Engineer: The target is nitrogen regulation protein C from Marinilabiliaceae: MELPDKKIQVGIVARQFLYRLGIKTILSVIGIEPEIKEFSGTRQLKSFLMGNSCLDYALLSEDVFDKDAAIGIHELKSCCPTIKLMVIGKAIIPNCPCNKFILHADNQKEVLDKLQEFFFESDDDDKPEEQSAILSEREIDVLKNVALGFSNKQIADNLFISVNTVITHRKNITEKLGIKTIAGLTVYAIMNEIIYPDDVKF

The starting minibinder is: DELEREFRRLARFRRIIQAIVRIFQRARENGEEFDEHERRRILRFLRRLQRKVRRAGGRFRFAFLRFFNRQIMRMRRFLRR

Co-folded model of the target and the binder:
């Protein structure tokens, strides 16, 4: 069953049709799968944003700006403060508040790296990962059994402990990890190699 | 030999992502909700895994990257709530 999903909303702003088609094609090839809205200029984009519309990202050719592109980007960010903006052009524009630049001189690898950074990188990726409390060996055993789908009684039988002890371990795991759902604990176990993905019942 | 080892590692990353997607699909069907902390942790893990694929290079780079990008976008849409 597919998740009901809302595609990310991406604006493509360029005067020429072939330019916009090229950008759409690159996004499709790398698997972004956006809902695309095309604009021939920044005026049309600004009008769209002011009309209570949502865009997550926009990619703009530098030639759509009639005057100073940095001013144009400031205006767009004022209309939609959460929008992420990429400018494609000949040179980096000084003091431009856009999120990323792609240069005409960039090679294929550089273009792909910049697109990946634009769509997928966040400030959280730069933060050091906080160390949570370390689980004891017994807590890891209980977590493994929870992730594999066993009931408290089955876990108690598997580990040769009482059901009450299982309940206490599960409470401690929840408090230490800050994870309350069985699905969350199962993902945590996969991410930390406590179980293998193939072990999970679906 | 080097190529086969790289393929096995990338295929393992693919299975991890597929399992995580299926776990979330089942959880949503059961009415479970994930808090913001869990959402951020999972997305950060997926982005780090995708970054490893992107930087590995090699003959399979585009096929695996396209797959990973599709799954990460699906997860981001799912987790935006």
């Amino acid at each position: 069953m597919e998740l009901p999903d809302k595609k990310i909303q991406v604006g493509i702003v360029a005067r020429q049709f072939l330019y916009r088609l090229g950008i759409k094609t690159i996004l499709s090839v790398i698997g972004i799968e956006p809902e695309i809205k095309e604009f021939s200029g920044t005026r049309q984009l600004k009008s769209f944003l002011m009309g209570n519309s949502c865009l997550d990202y926009a990619l703009l050719s530098e030639d759509v700006f009639d005057k100073d592109a940095a001013i144009g980007i400031h205006e767009l960010k004022s209309c939609c403060p959460t929008i992420k903006l990429m400018v494609i052009g000949k040179a980096i524009i000084p003091n431009c508040p856009c999120n990323k630049f792609i240069l005409h001189a960039d090679n294929q690898k550089e273009v792909l790296d910049k697109l990946q950074e634009f769509f997928f990188e966040s400030d959280d990726d730069d933060k050091p990962e906080e160390q949570s409390a370390i689980l004891s060996e017994r807590e890891i055993d209980v977590l493994k059994n929870v992730a594999l789908g066993f009931s408290n009684k089955q876990i108690a039988d598997n580990l040769f402990i009482s059901v009450n002890t299982v309940i206490t371990h599960r409470k401690n795991i929840t408090e230490k990890l800050g994870i309350k759902t069985i699905a969350g604990l199962t993902v945590y176990a996969i991410m930390n190699e406590i179980i293998y993905p193939d072990d999970v019942k679906f | 030999d080097e190529l086969e080892r790289e393929f096995r590692r990338l295929a393992r990353f693919r299975r991890i992502i597929q399992a995580i997607v299926r776990i979330f699909q089942r959880a949503r069907e059961n009415g479970e909700e994930f808090d913001e902390h869990e959402r951020r942790r999972i997305l950060r893990f997926l982005r780090r895994l995708q970054r490893k694929v992107r930087r590995a290079g090699g003959r399979f780079r585009f096929a695996f990257l396209r797959f990973f990008n599709r799954q990460i976008m699906r997860m981001r849409r799912f987790l935006r709530r």

Analyst: All structures and binding effects here are computed predictions, not laboratory measurements.

Engineer: Does the first round, I23->N, R44->K and R47->A, make the binder stronger or weaker?

Analyst: Neither, it is predicted to be about on par, so the start remains the running best. In helix 1, N23 gives up target V187 but hydrogen-bonds to the A183 backbone. In helix 2, A47 loses the salt bridge to target D125, while K44 forms one with D126. These trades may cancel out.

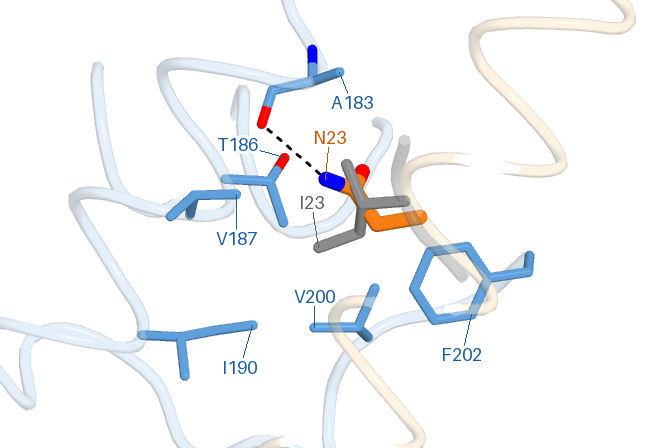
I23->N near target A183 and V187, with the old side chain gray, the new one orange and target residues blue. Here and below, any dashes link polar atoms that lie close in one sampled model; the text goes by what most predictions agree on, which may be fewer bonds.

Engineer: How does E32->D change affinity?

Analyst: It probably leaves predicted affinity unchanged, and is not kept. This binder loop residue only grazes target T181, I182 and A183, so the shorter aspartate, which finds no lasting partner, seems to have little to lose.

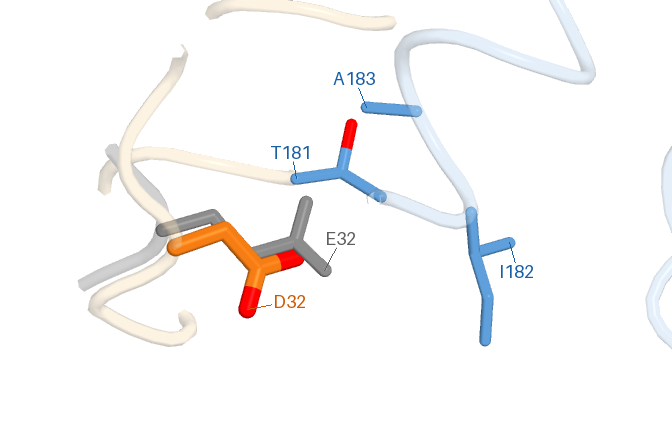
E32->D beside target T181, I182 and A183.

Engineer: Is R40->M with R76->K affinity-enhancing, reducing or neutral?

Analyst: Neutral in the model, so the running best stands. In helix 2, M40 loses only a glancing contact with target D124. In helix 3, K76 keeps the hydrogen bond to the target's F119 backbone but drops the one to Y57, which therefore looks dispensable.

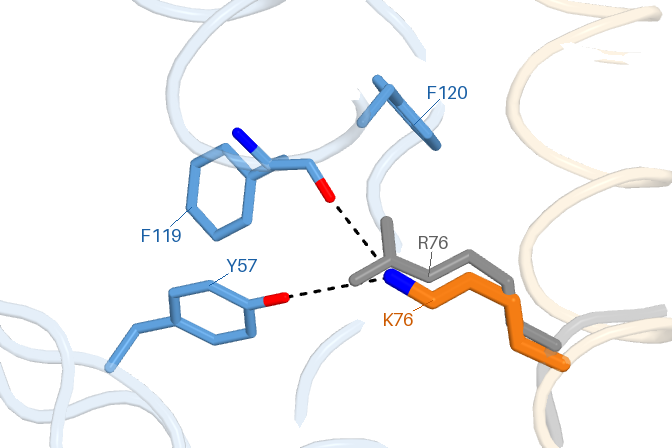
R76->K beside target Y57, F119 and F120.

Engineer: What's the likely effect of R47->K and R66->E?

Analyst: Likely no real change in predicted binding, and neither is kept. K47 leaves target F120 but preserves the charge pairing with D125. In helix 3, E66 loses hydrogen bonds to the target backbone at S28 and V29, yet still rests against I30.

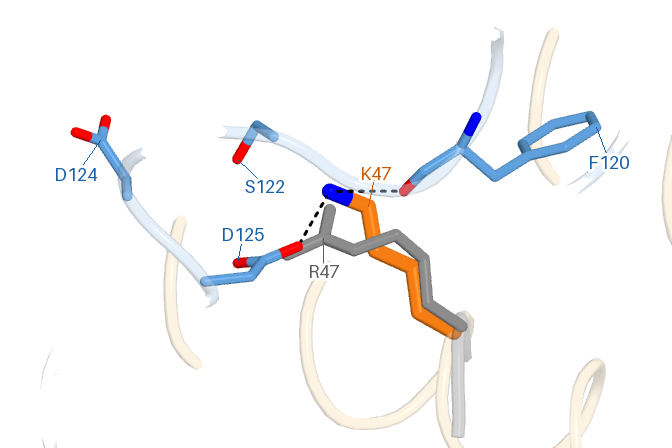
R47->K near target F120 and D125.

Engineer: Would swapping the running best for the R76->I variant improve our hit?

Analyst: Yes, a predicted improvement, and it becomes the running best. Isoleucine gives up the hydrogen bonds to target Y57 and F119 and lies against F120. Since lysine brings no gain here, this aromatic patch seems to prefer a nonpolar neighbor to a charged one.

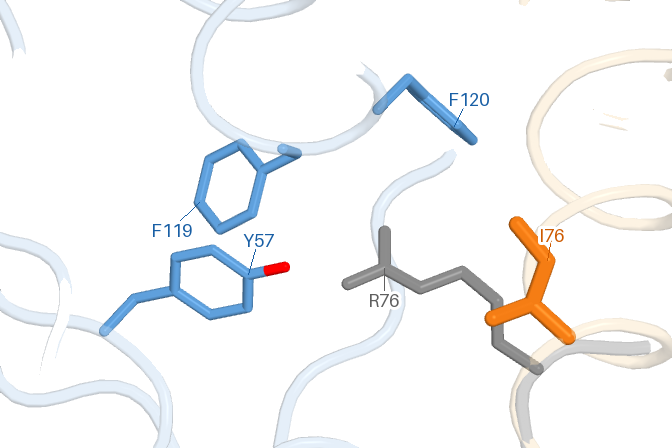
R76->I beside target Y57, F119 and F120.

Engineer: Does A19->H with R74->W reduce affinity or raise it?

Analyst: It sharply reduces predicted affinity, so both are dropped. In helix 1, A19 sits against target P197, whereas H19 meets V200 and F202, and binder I23 loses target V187 and F202. In helix 3, W74 trades a salt bridge with target D5 for contact with L3 and P4. Histidine may crowd a snug site, but either mutation could be responsible.

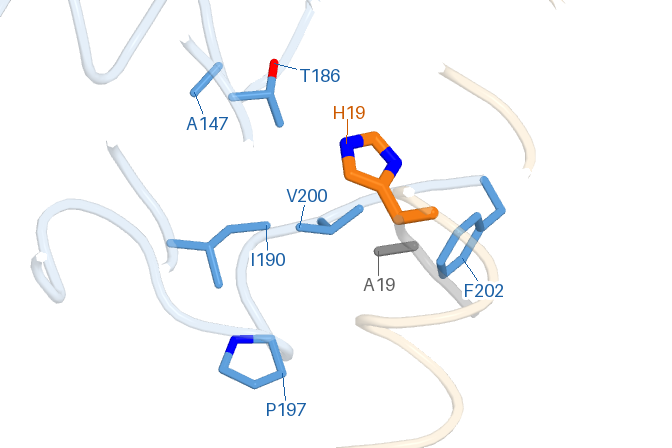
A19->H near target P197, V200 and F202.

Engineer: Is the variant with R12->K, R26->Q and F34->L stronger or weaker than the running best?

Analyst: Neither, it is modelled as about level and set aside. In helix 1, K12 gains a salt bridge to target E193, while Q26 loosens its contact with F202. Loop residue 34 shifts from target A183 to T181. The gains and losses may balance.

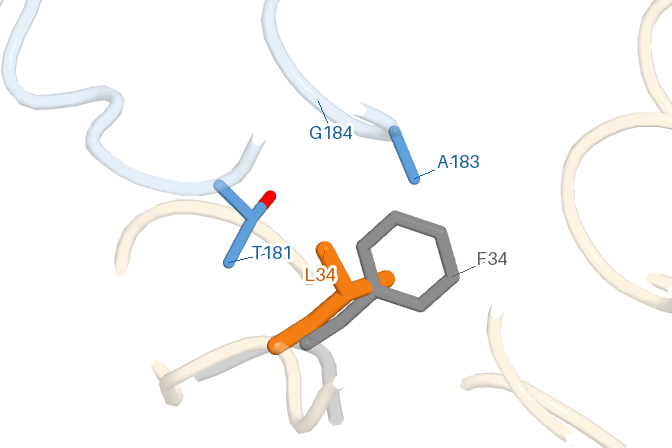
F34->L beside target T181, A183 and G184.

Engineer: How do E33->D, L65->M and I72->T change affinity?

Analyst: They probably lower it, by the prediction, so none is kept. Loop residue 33 still skims target T181, and in helix 3, M65 and T72 retain target Q116 and F120 respectively. Polar threonine may suit that ring less well than isoleucine, but these contacts don't settle the cause.

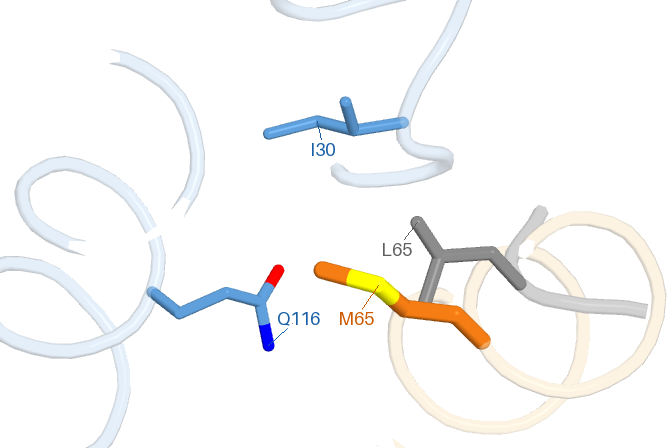
L65->M beside target I30 and Q116.

Engineer: How would you categorise R28->F with H37->R?

Analyst: As affinity-enhancing in the model, and both carry forward. In helix 1, F28 spreads over target M1, L3 and P4, where arginine meets only P4. In helix 2, R37 sits more firmly on target G178 and forms a salt bridge with E130. Nonpolar burial and charge pairing could each contribute.

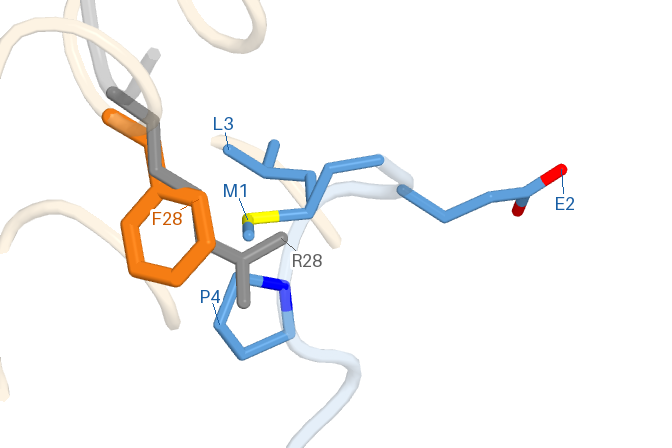
R28->F beside target M1, E2, L3 and P4.

Engineer: What's the likely effect of R41->N and I42->L?

Analyst: Likely a gain in predicted binding, giving a new running best. In helix 2, N41 replaces a hydrogen bond to target S132 with bonds to the backbone of L177 and G178, a good use for a short amide. L42 reaches target V187, where isoleucine merely brushes G184. Either could account for the gain.

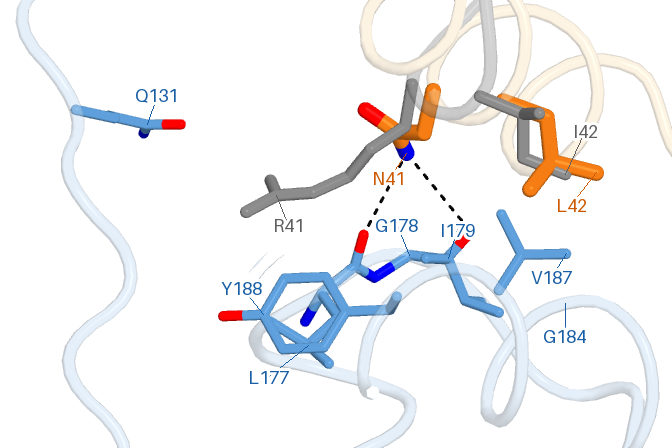
R41->N and I42->L near target L177, G178, G184 and V187.

Engineer: Would adopting R22->F and R37->S improve our hit?

Analyst: No, a predicted setback, so both arginines stay. In helix 1, residue 22 contacts target F202 either way. S37 loses arginine's current hydrogen bond to the target's E175 backbone and hardly reaches G178. Serine may be too short, though its effect isn't isolated.

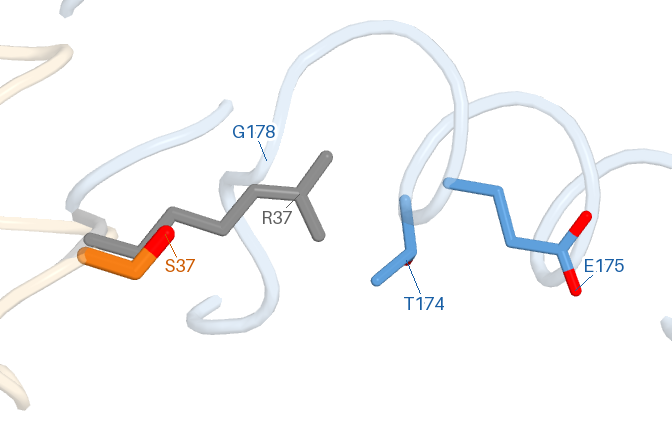
R37->S beside target T174, E175 and G178.

Engineer: Does I16->F with E38->V reduce affinity or raise it?

Analyst: It greatly reduces computed affinity, and the running best stands. In helix 1, F16 keeps target I190 and P197. In helix 2, valine still touches target I179 but cannot make glutamate's hydrogen bonds to T181 and the K180 and T181 backbone. That loss is a plausible cause, although phenylalanine's bulk may also matter.

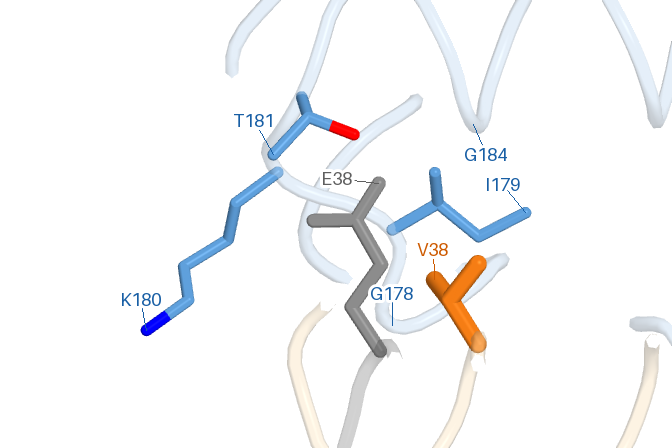
E38->V near target I179, K180 and T181.

Engineer: Is the variant with R22->K and R44->Q a stronger or weaker binder?

Analyst: Neither, it is expected to bind about equally and is not adopted. K22 lies against target F202 as arginine does. Residue 44 only skirts the acidic target surface around E129 before and after, so its charge seems to matter little.

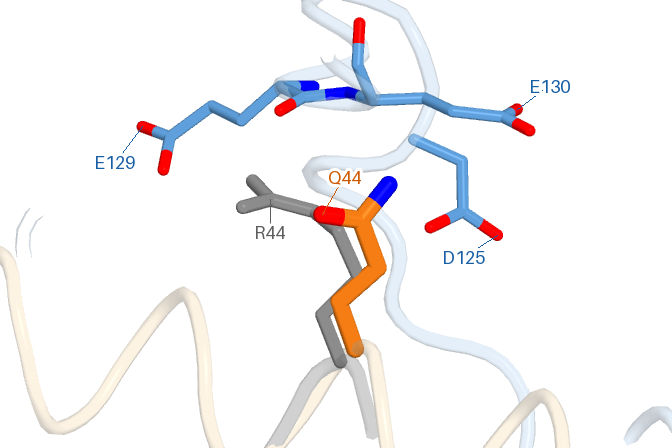
R44->Q near target D125, E129 and E130.

Engineer: How do L42->I and R48->F change affinity?

Analyst: They probably lower predicted affinity by a wide margin, and both are discarded. I42 withdraws from target V187, while residue 48, also in helix 2, remains at the fringe of target M191. This fits a preference for leucine at 42, but a poorly buried phenylalanine could also be costly.

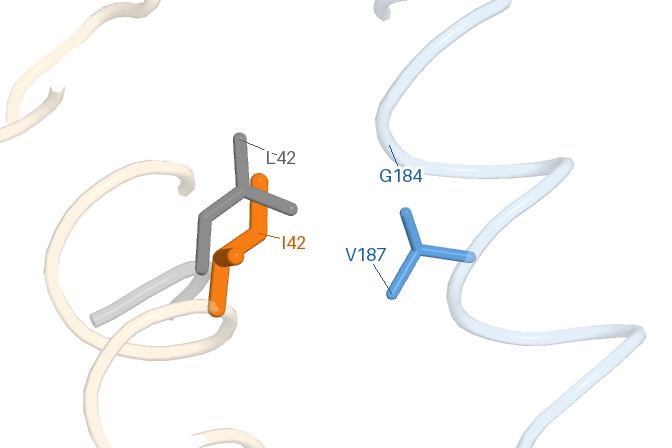
L42->I beside target G184 and V187.

Engineer: How would you categorise E29->R, F45->L and R77->L together?

Analyst: As affinity-enhancing in the prediction, and all three are kept. In helix 1, R29 stays against target M1 but loses the hydrogen bond to its backbone. In helix 2, L45 keeps target Y188 while releasing I179 and M191. In helix 3, L77 lies against target K7 and I8, giving up a salt bridge with D56 and a backbone hydrogen bond to K6, but also removing a positive charge near that lysine. Relieved repulsion may help, though no mutation is isolated.

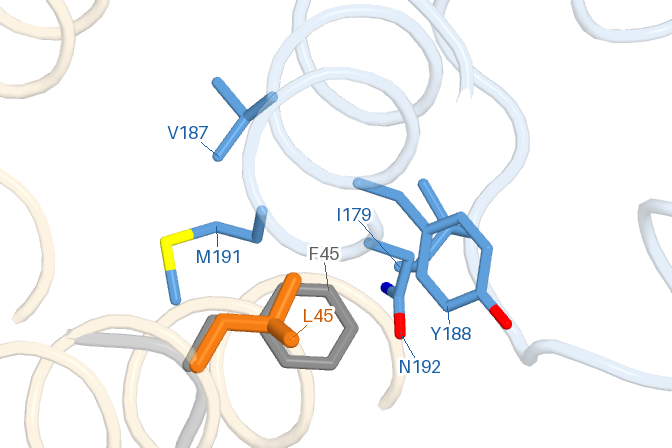
F45->L near target I179, Y188 and M191.

Engineer: Which design is best overall?

Analyst: The one carrying R28->F, E29->R, H37->R, R41->N, I42->L, F45->L, R76->I and R77->L, predicted to bind far better than the start: DELEREFRRLARFRRIIQAIVRIFQRAFRNGEEFDERERRNLLRLLRRLQRKVRRAGGRFRFAFLRFFNRQIMRMILFLRR

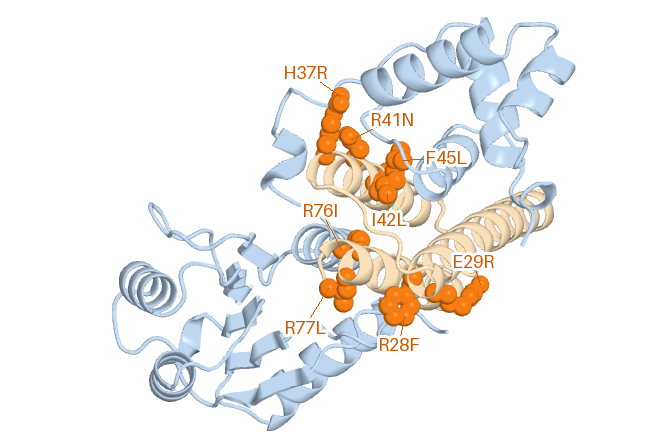
The final complex, with the target pale blue, the binder pale orange and side chains that differ from the start as orange spheres.

Engineer: What does this target want from a binder?

Analyst: The predictions favor nonpolar side chains on its nonpolar patches. The clearest case is binder I76, which joins I72 against target F120. With less certainty, since they arrive in combinations, they favor F28 on the target's N-terminus, L42 near target G184 and V187, and L77 on target K7 and I8. Binder I16 and the small A19 cover target P197.

Along target residues 175 to 181, they favor hydrogen-bonding side chains that reach the backbone: binder R37, E38 and N41. Binder R47, R51 and R54 pair with acidic target E121 or D125, although position 47 appears tolerant, as do 32, 40 and 44.

The combinations to avoid add bulk at binder positions 19 and 74, pair an aromatic at 16, 22 or 48 with V38, S37 or I42 respectively, or bring in polar T72 with D33 and M65. Each is predicted to weaken binding, with the blame unresolved among its mutations.